# Refining a minibinder against a bacterial DUF4287 domain-containing protein

The starting design was an 86-residue minibinder that laid its third and fourth helices across a mostly helical surface of its target, a bacterial DUF4287 domain-containing protein. All structures and binding outcomes described here came from computer prediction, not measurement.

Target sequence: MPADDKPKGPASYFPSIEKTYGHPIEHWLELVRGRTGMKHMELVTWLKTEHRLGHGHANAIVAYALAAKP

Starting binder: LSPFEKFEIAKELAKQPLTEGILKKIKKILKEIKKQLEKMIKIRPTQKLKDFKIKVEILIWLIEKILKDGKQKEKFREVIMGINVQ

Backbone model:
Amino acid sequence: MPADDKPKGPASYFPSIEKTYGHPIEHWLELVRGRTGMKHMELVTWLKTEHRLGHGHANAIVAYALAAKP
Amino acid sequence: LSPFEKFEIAKELAKQPLTEGILKKIKKILKEIKKQLEKMIKIRPTQKLKDFKIKVEILIWLIEKILKDGKQKEKFREVIMGINVQ
């Protein structure tokens, strides 16, 4: 079954993130991008502790937000 | 080798300069890990295995971006070295 036509990497988890936490993915991306000067692991920890996100979901949000920055 | 042991091999390779050859080797290992994790999750869908699979998929995605445009090598290294496989 080809997965190449679907969102790849972290974006493939965005539907489950939206369902689990009740916010559109843009909500999370804006939060992460607004916290300038924080590294990947710091942002993951912040999402987990302050917003109670799961570890994998937090990683996906942070990876996409930082790697997709212009 | 278990997915965890393979991941440690990938981390060791990532300490080298991230040439195209090294990145392709790491990508191959990560794809093998992903396939093993998919089988393991199908049998016993623990959160630990699901979280590990997500992290592996992120790394594969970053490698593909690096192979396209040569950018983000430091981001890839930060992510792979910061992942604990518990």
């Amino acid at each position: 079954m080809p997965a190449d036509d679907k969102p790849k990497g972290p974006a493939s988890y965005f539907p489950s993130i939206e369902k689990t936490y009740g916010h559109p993915i843009e909500h999370w991306l804006e939060l992460v991008r607004g916290r300038t000067g924080m590294k990947h692991m710091e942002l993951v920890t912040w999402l987990k502790t302050e917003h109670r996100l799961g570890h994998g979901h937090a990683n996906a949000i942070v990876a996409y937000a930082l790697a997709a920055k212009p | 080798l278990s997915p965890f042991e393979k991941f440690e091999i990938a981390k060791e390779l990532a300490k080298q300069p991230l040439t195209e050859g090294i990145l392709k080797k790491i990508k191959k290992i990560l794809k093998e890990i992903k396939k093993q994790l998919e089988k393991m999750i199908k049998i016993r869908p623990t959160q630990k295995l699901k979280d590990f699979k997500i992290k592996v998929e992120i790394l594969i995605w970053l490698i593909e971006k690096i192979l396209k445009d040569g950018k983000q090598k430091e981001k890839f290294r930060e992510v792979i070295m910061g992942i604990n496989v518990q």

Along binder helix 3, Asp51, Ile54 and Lys55 met the target near His55 and Gly56, while Glu57 hydrogen-bonded to target Tyr13. Binder Ile58 and Trp61 lay between target Pro10 and the target helix running through Asn59 and Ala67. Helix 4 reached target His40 and Leu66. Each candidate was built from and compared with the best design so far, called the reference.

## The tail and the middle of helix 3

The first replacement, I83N, gave a large predicted gain and became the reference. In the binder's tail, Ile83 had made no lasting target contact, and Asn83 only grazed target His55. Binder Trp61 gained contact with target Ala63 and binder Lys75 with target His40, while binder Lys55 lost its hold on target His55 and Asn59. A polar amide may suit this spot better than a hydrocarbon, but the contacts did not explain the size of the gain.

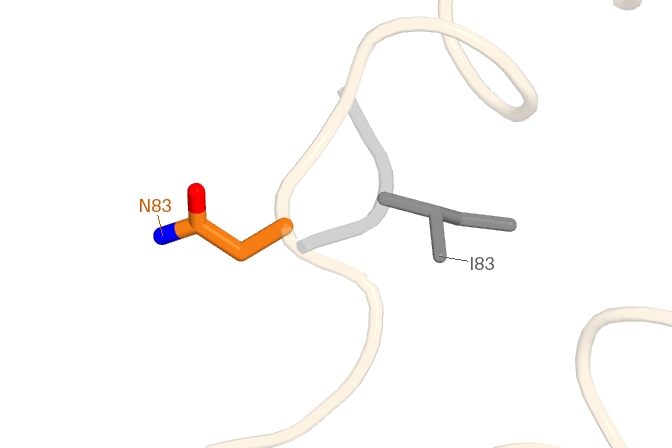
Close-up of I83N, with the old side chain gray and the new one orange; target residues, blue in other close-ups, are too distant to be drawn. Here and below, any dashes link polar atoms that lie close in one sampled model; the discussion ignores those that don't recur across predictions.

I58T ranked far lower and was dropped. Ile58, on helix 3, had nestled against target Pro10, Asn59, Ala60 and Ala63, a patch that the smaller, more polar threonine only brushed. The new contacts of binder Trp61 and Lys75 also disappeared, suggesting that this particular reference relied on isoleucine to stay seated.

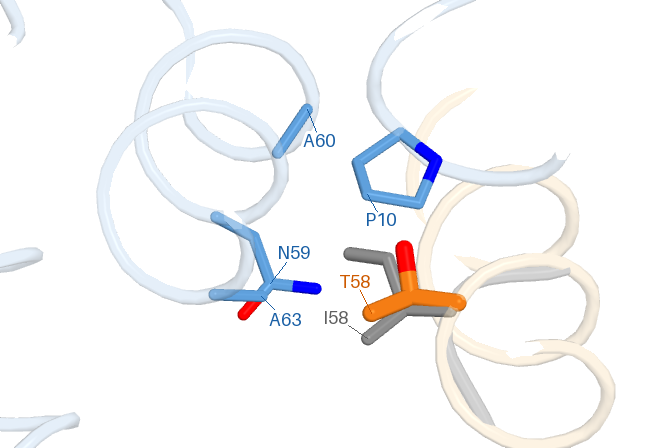
I58T beside target Pro10, Asn59, Ala60 and Ala63.

I58Y was also predicted to be very harmful. This candidate could not be placed reliably on the target, so its contacts could not be interpreted. The aromatic ring may have been too bulky for the space isoleucine had occupied.

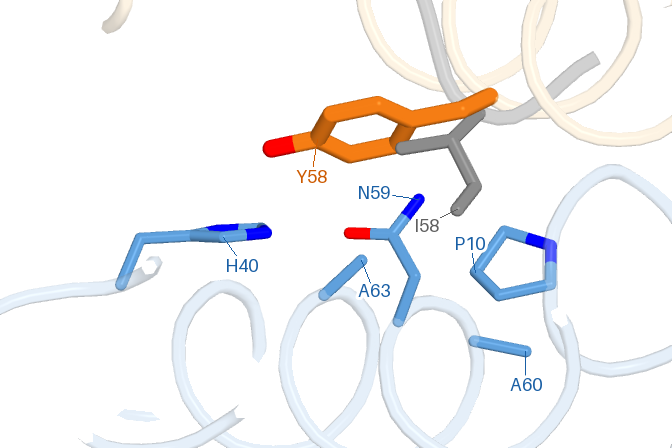
I58Y with target Pro10, His40, Asn59, Ala60 and Ala63.

Next door, E57D was predicted to be beneficial and was carried forward. Both acidic side chains rested against target Tyr13 and hydrogen-bonded to it, so the contacts did not account for the difference. Aspartate is shorter and may give up less flexibility in making that bond.

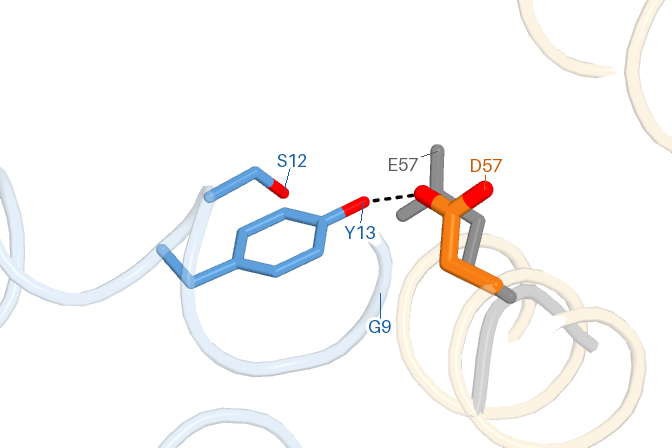
E57D with target Gly9, Ser12 and Tyr13.

Together, L62E and V85Q were predicted to be neutral and were not kept. On helix 3, position 62 went from skimming target Ala67 to skimming Ala63. In the tail, position 85 exchanged a faint contact with target Thr45 for equally faint ones with Lys48 and His55. Binder Gln72 and Glu78 gained hydrogen bonds to the target backbone, while Gln72 slipped off target Ala67.

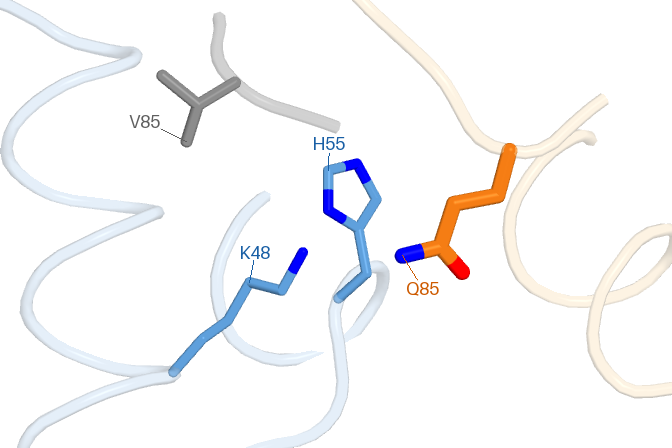
V85Q near target Lys48 and His55, with the old binder laid onto the new pose.

## Where helices 3 and 4 meet the target

K75L ranked higher and joined the reference. On helix 4, Lys75 had leaned on target His40 and Leu66. Leucine kept both and added target Ala67. A branched hydrocarbon probably suited this largely nonpolar patch better than a flexible chain ending in a charge.

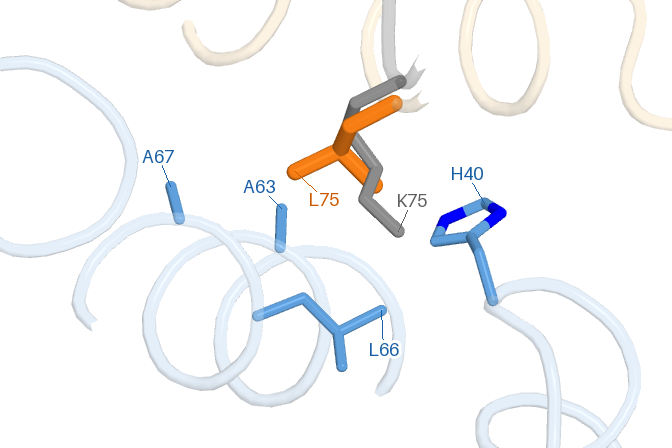
K75L with target His40, Ala63, Leu66 and Ala67.

Tried again on this reference, I58T was predicted to be neutral and was not adopted. Threonine stayed against target Pro10 but gave up close contact with Asn59, Ala60 and Ala63. Binder Leu75 lost target His40, while the backbone of binder Asn83 gained a hydrogen bond to target His55. With E57D and K75L present, the interface apparently depended less on Ile58, a reminder that a replacement's effect can change with its background.

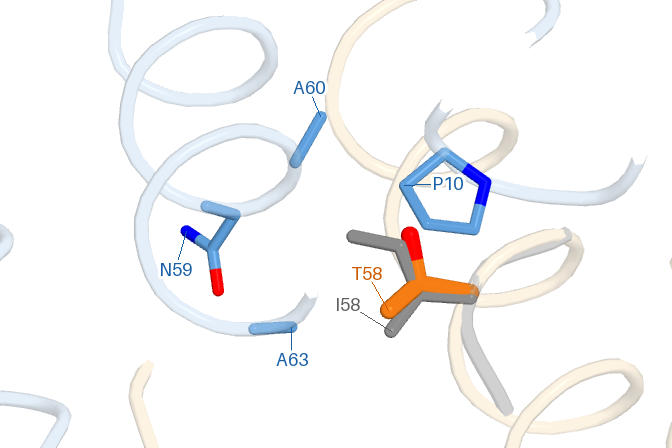
I58T among target Pro10, Asn59, Ala60 and Ala63.

Pairing I54H with E78R produced a large predicted loss. Histidine on helix 3 touched target Tyr13 and Gly56 as isoleucine had, but with a more polar surface. Arginine on helix 4 kept glutamate's contact with target His40 and brought a positive charge up against target Lys39, itself positive. Poorer nonpolar packing, charge repulsion or both could have been responsible.

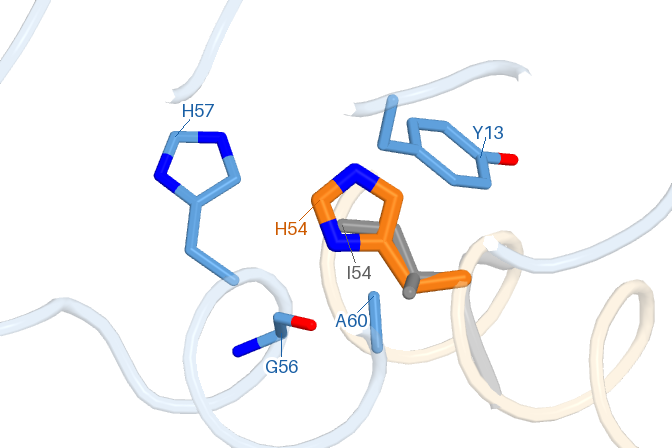
I54H with target Tyr13, Gly56, His57 and Ala60.

E74K was predicted to be harmless, and the reference stayed as it was. Neither side chain at this helix 4 position engaged the target consistently, which may be why reversing the charge mattered so little.

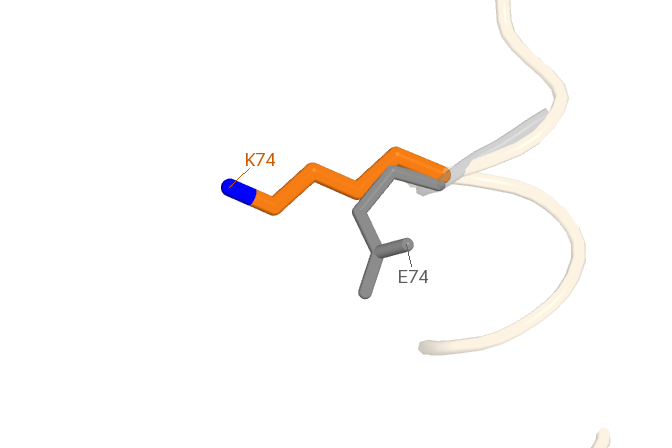
E74K, with no target residue near enough to be drawn.

The combination of K55I and I58T was expected to help, and both were carried forward. On helix 3, Lys55 had only grazed target Asn59, whereas isoleucine settled against it. Thr58 again kept close contact only with target Pro10. Binder Asn83 gained a hydrogen bond to target Asn59, and binder Glu78 lost its packing against target His40. Because I58T alone had been neutral on the same reference, the gain probably came from K55I, either by itself or in cooperation with threonine.

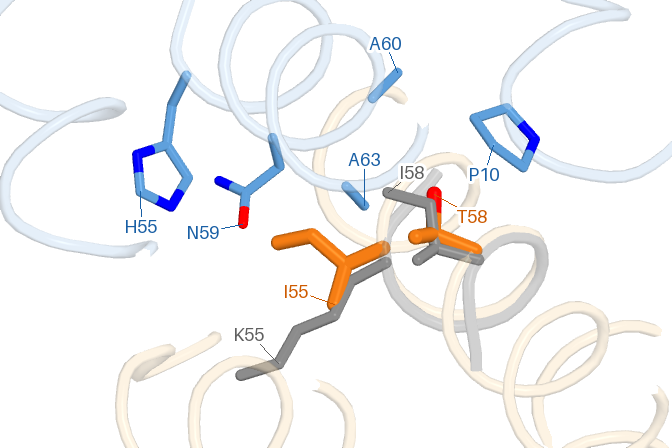
K55I and I58T with target Pro10, His55, Asn59, Ala60 and Ala63.

## Along helix 3 and around the rim

D51Q was expected to hurt and was set aside. Early in helix 3, Asp51 had fitted against target His55 and Gly56 and hydrogen-bonded to the Gly56 backbone. Glutamine bonded to the backbone of target His55, Gly56 and His57 but no longer packed against His55, and binder Lys53 lost a hydrogen bond to target Tyr13. A short, negative side chain may better suit the start of this target helix, where backbone amides tend to be exposed.

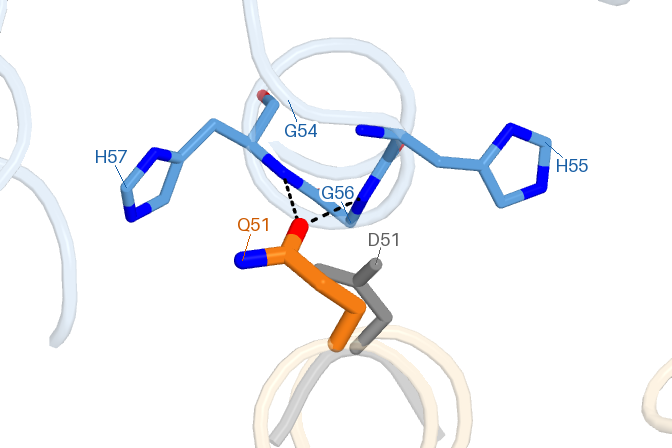
D51Q with target Gly54, His55, Gly56 and His57.

L62G ranked about level with the reference and was not retained. Leu62 had only skimmed target Ala67, so glycine, which made no steady contact, presumably had little to lose. Binder Gln72 gained a hydrogen bond to the backbone of target Leu66.

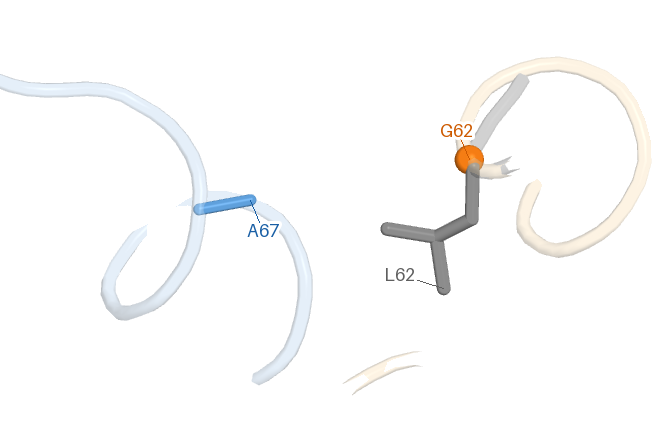
L62G near target Ala67.

The candidate carrying W61K and N83T was predicted to be strongly deleterious. The broad ring of Trp61 had spanned target Gly9, Pro10, Tyr64 and Ala67, while slender lysine reached only Gly9 and Pro10. Asn83 had hydrogen-bonded to target His55 and Asn59, while the shorter threonine made no lasting contact. Either loss could have mattered, and a new bond from binder Gln72 to the target Leu66 backbone did not compensate.

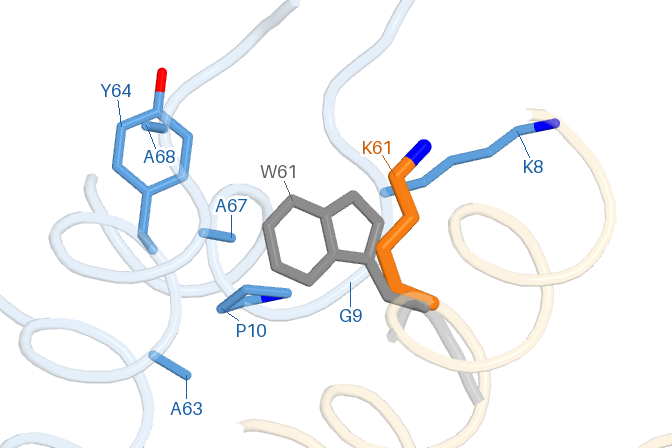
W61K with target residues including Gly9, Pro10, Tyr64 and Ala67.

V79M brought no clear predicted gain or loss and was left out. On helix 4, the longer methionine kept valine's contact with target His40 and also reached Asn59. Binder Glu78 traded its hydrogen bond to the target His40 backbone for contact with target Lys39, and binder Gln72 again bonded to target Leu66. These shifts may have cancelled out.

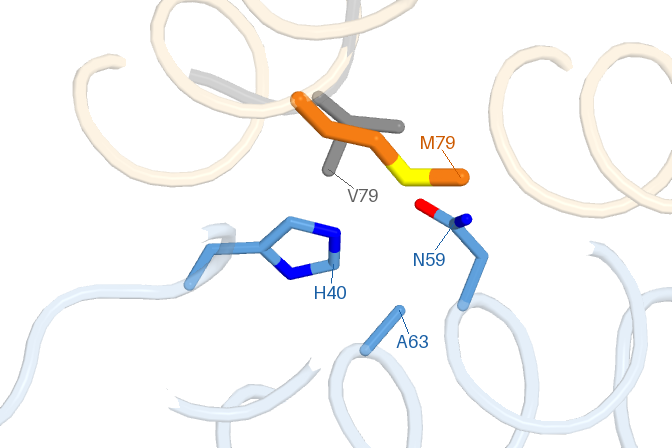
V79M with target His40, Asn59 and Ala63.

D51Y with I55Y ranked far lower. Tyr51 lay against target Gly54, Gly56 and His57 without aspartate's backbone hydrogen bond, and Tyr55 only brushed target Asn59, where isoleucine had sat snugly. Binder Lys53 lost its bond to target Tyr13, although binder Asn83 gained contact with target Met41. The rings may have been too large, but their effects could not be separated.

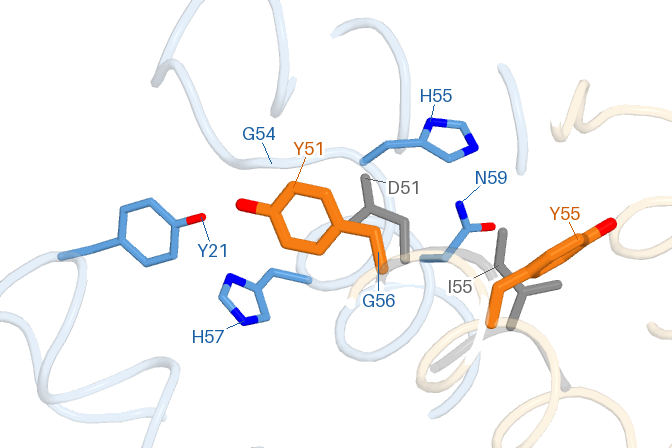
D51Y and I55Y with target Tyr21, Gly54, His55, Gly56, His57 and Asn59.

K65V was predicted to be neutral and was not taken up. Late in helix 3, lysine had reached target Ala67, whereas the shorter valine made no regular contact. That interaction was apparently dispensable.

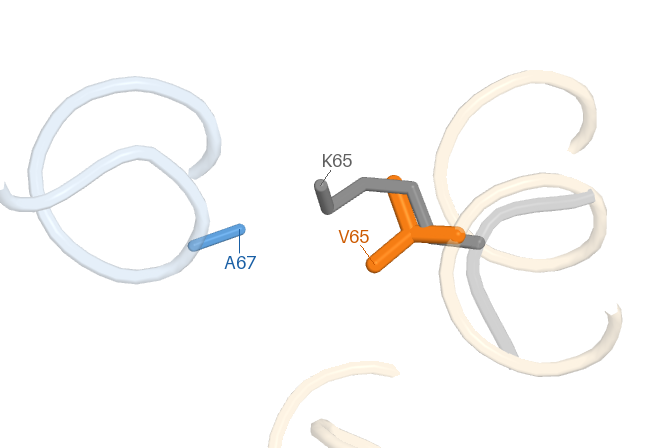
K65V near target Ala67.

G82L ranked about the same as the reference, which remained unchanged. On helix 4, leucine turned glycine's faint touch on target Met41 into closer packing, but the added nonpolar contact seemed to offer little net benefit.

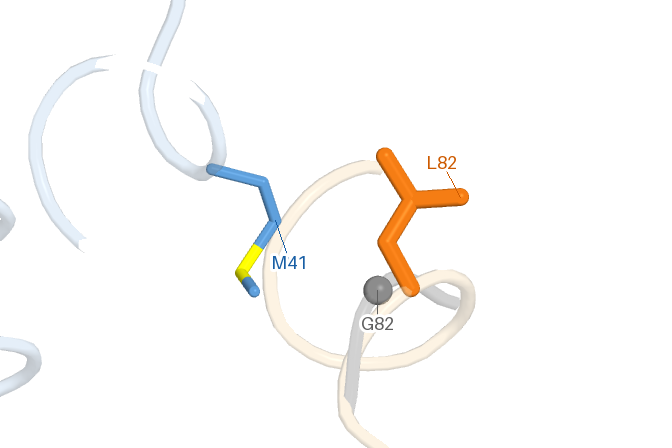
G82L beside target Met41.

## The whole interface

The best design overall carried K55I, E57D, I58T, K75L and I83N. It ranked far higher than the start, and its interface was predicted with confidence.

Final binder: LSPFEKFEIAKELAKQPLTEGILKKIKKILKEIKKQLEKMIKIRPTQKLKDFKIIVDTLIWLIEKILKDGKQKELFREVIMGNNVQ

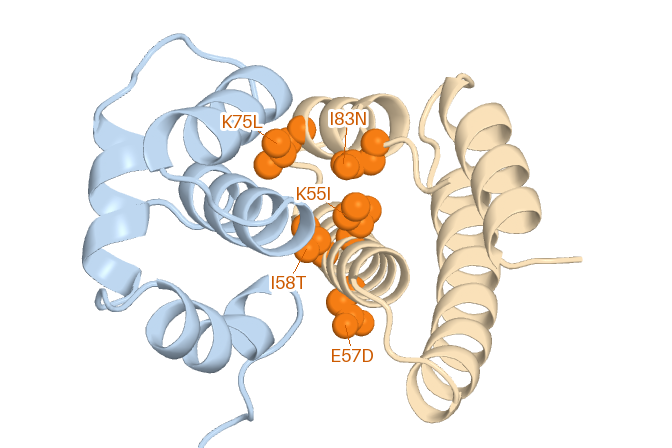
The final complex, with the target pale blue, the binder pale orange and the side chains that differ from the start as orange spheres.

The predictions favored a binder with nonpolar side chains across the contact face: Ile54 against target Tyr13 and Gly56, Ile55 against target Asn59, Trp61 bridging target Pro10 and Tyr64, and Leu75 against target His40, Leu66 and Ala67. Around these, they favored short hydrogen-bonding groups: Asp51 at the target Gly56 backbone, Asp57 at target Tyr13, and Asn83 at target His55 and Asn59. Binder position 58 called for a compact side chain beside target Pro10, with threonine tolerated only after other improvements. Position 79 accepted valine or methionine against target His40, and positions 62, 65, 74, 82 and 85 tolerated the replacements tried.

The predictions argued against tyrosine at binder position 58 and glutamine at 51. They also disfavored tyrosines at 51 and 55, histidine at 54 with arginine at 78 near target Lys39, and lysine at 61 with threonine at 83, though each of these warnings applied to a pair of replacements tested together.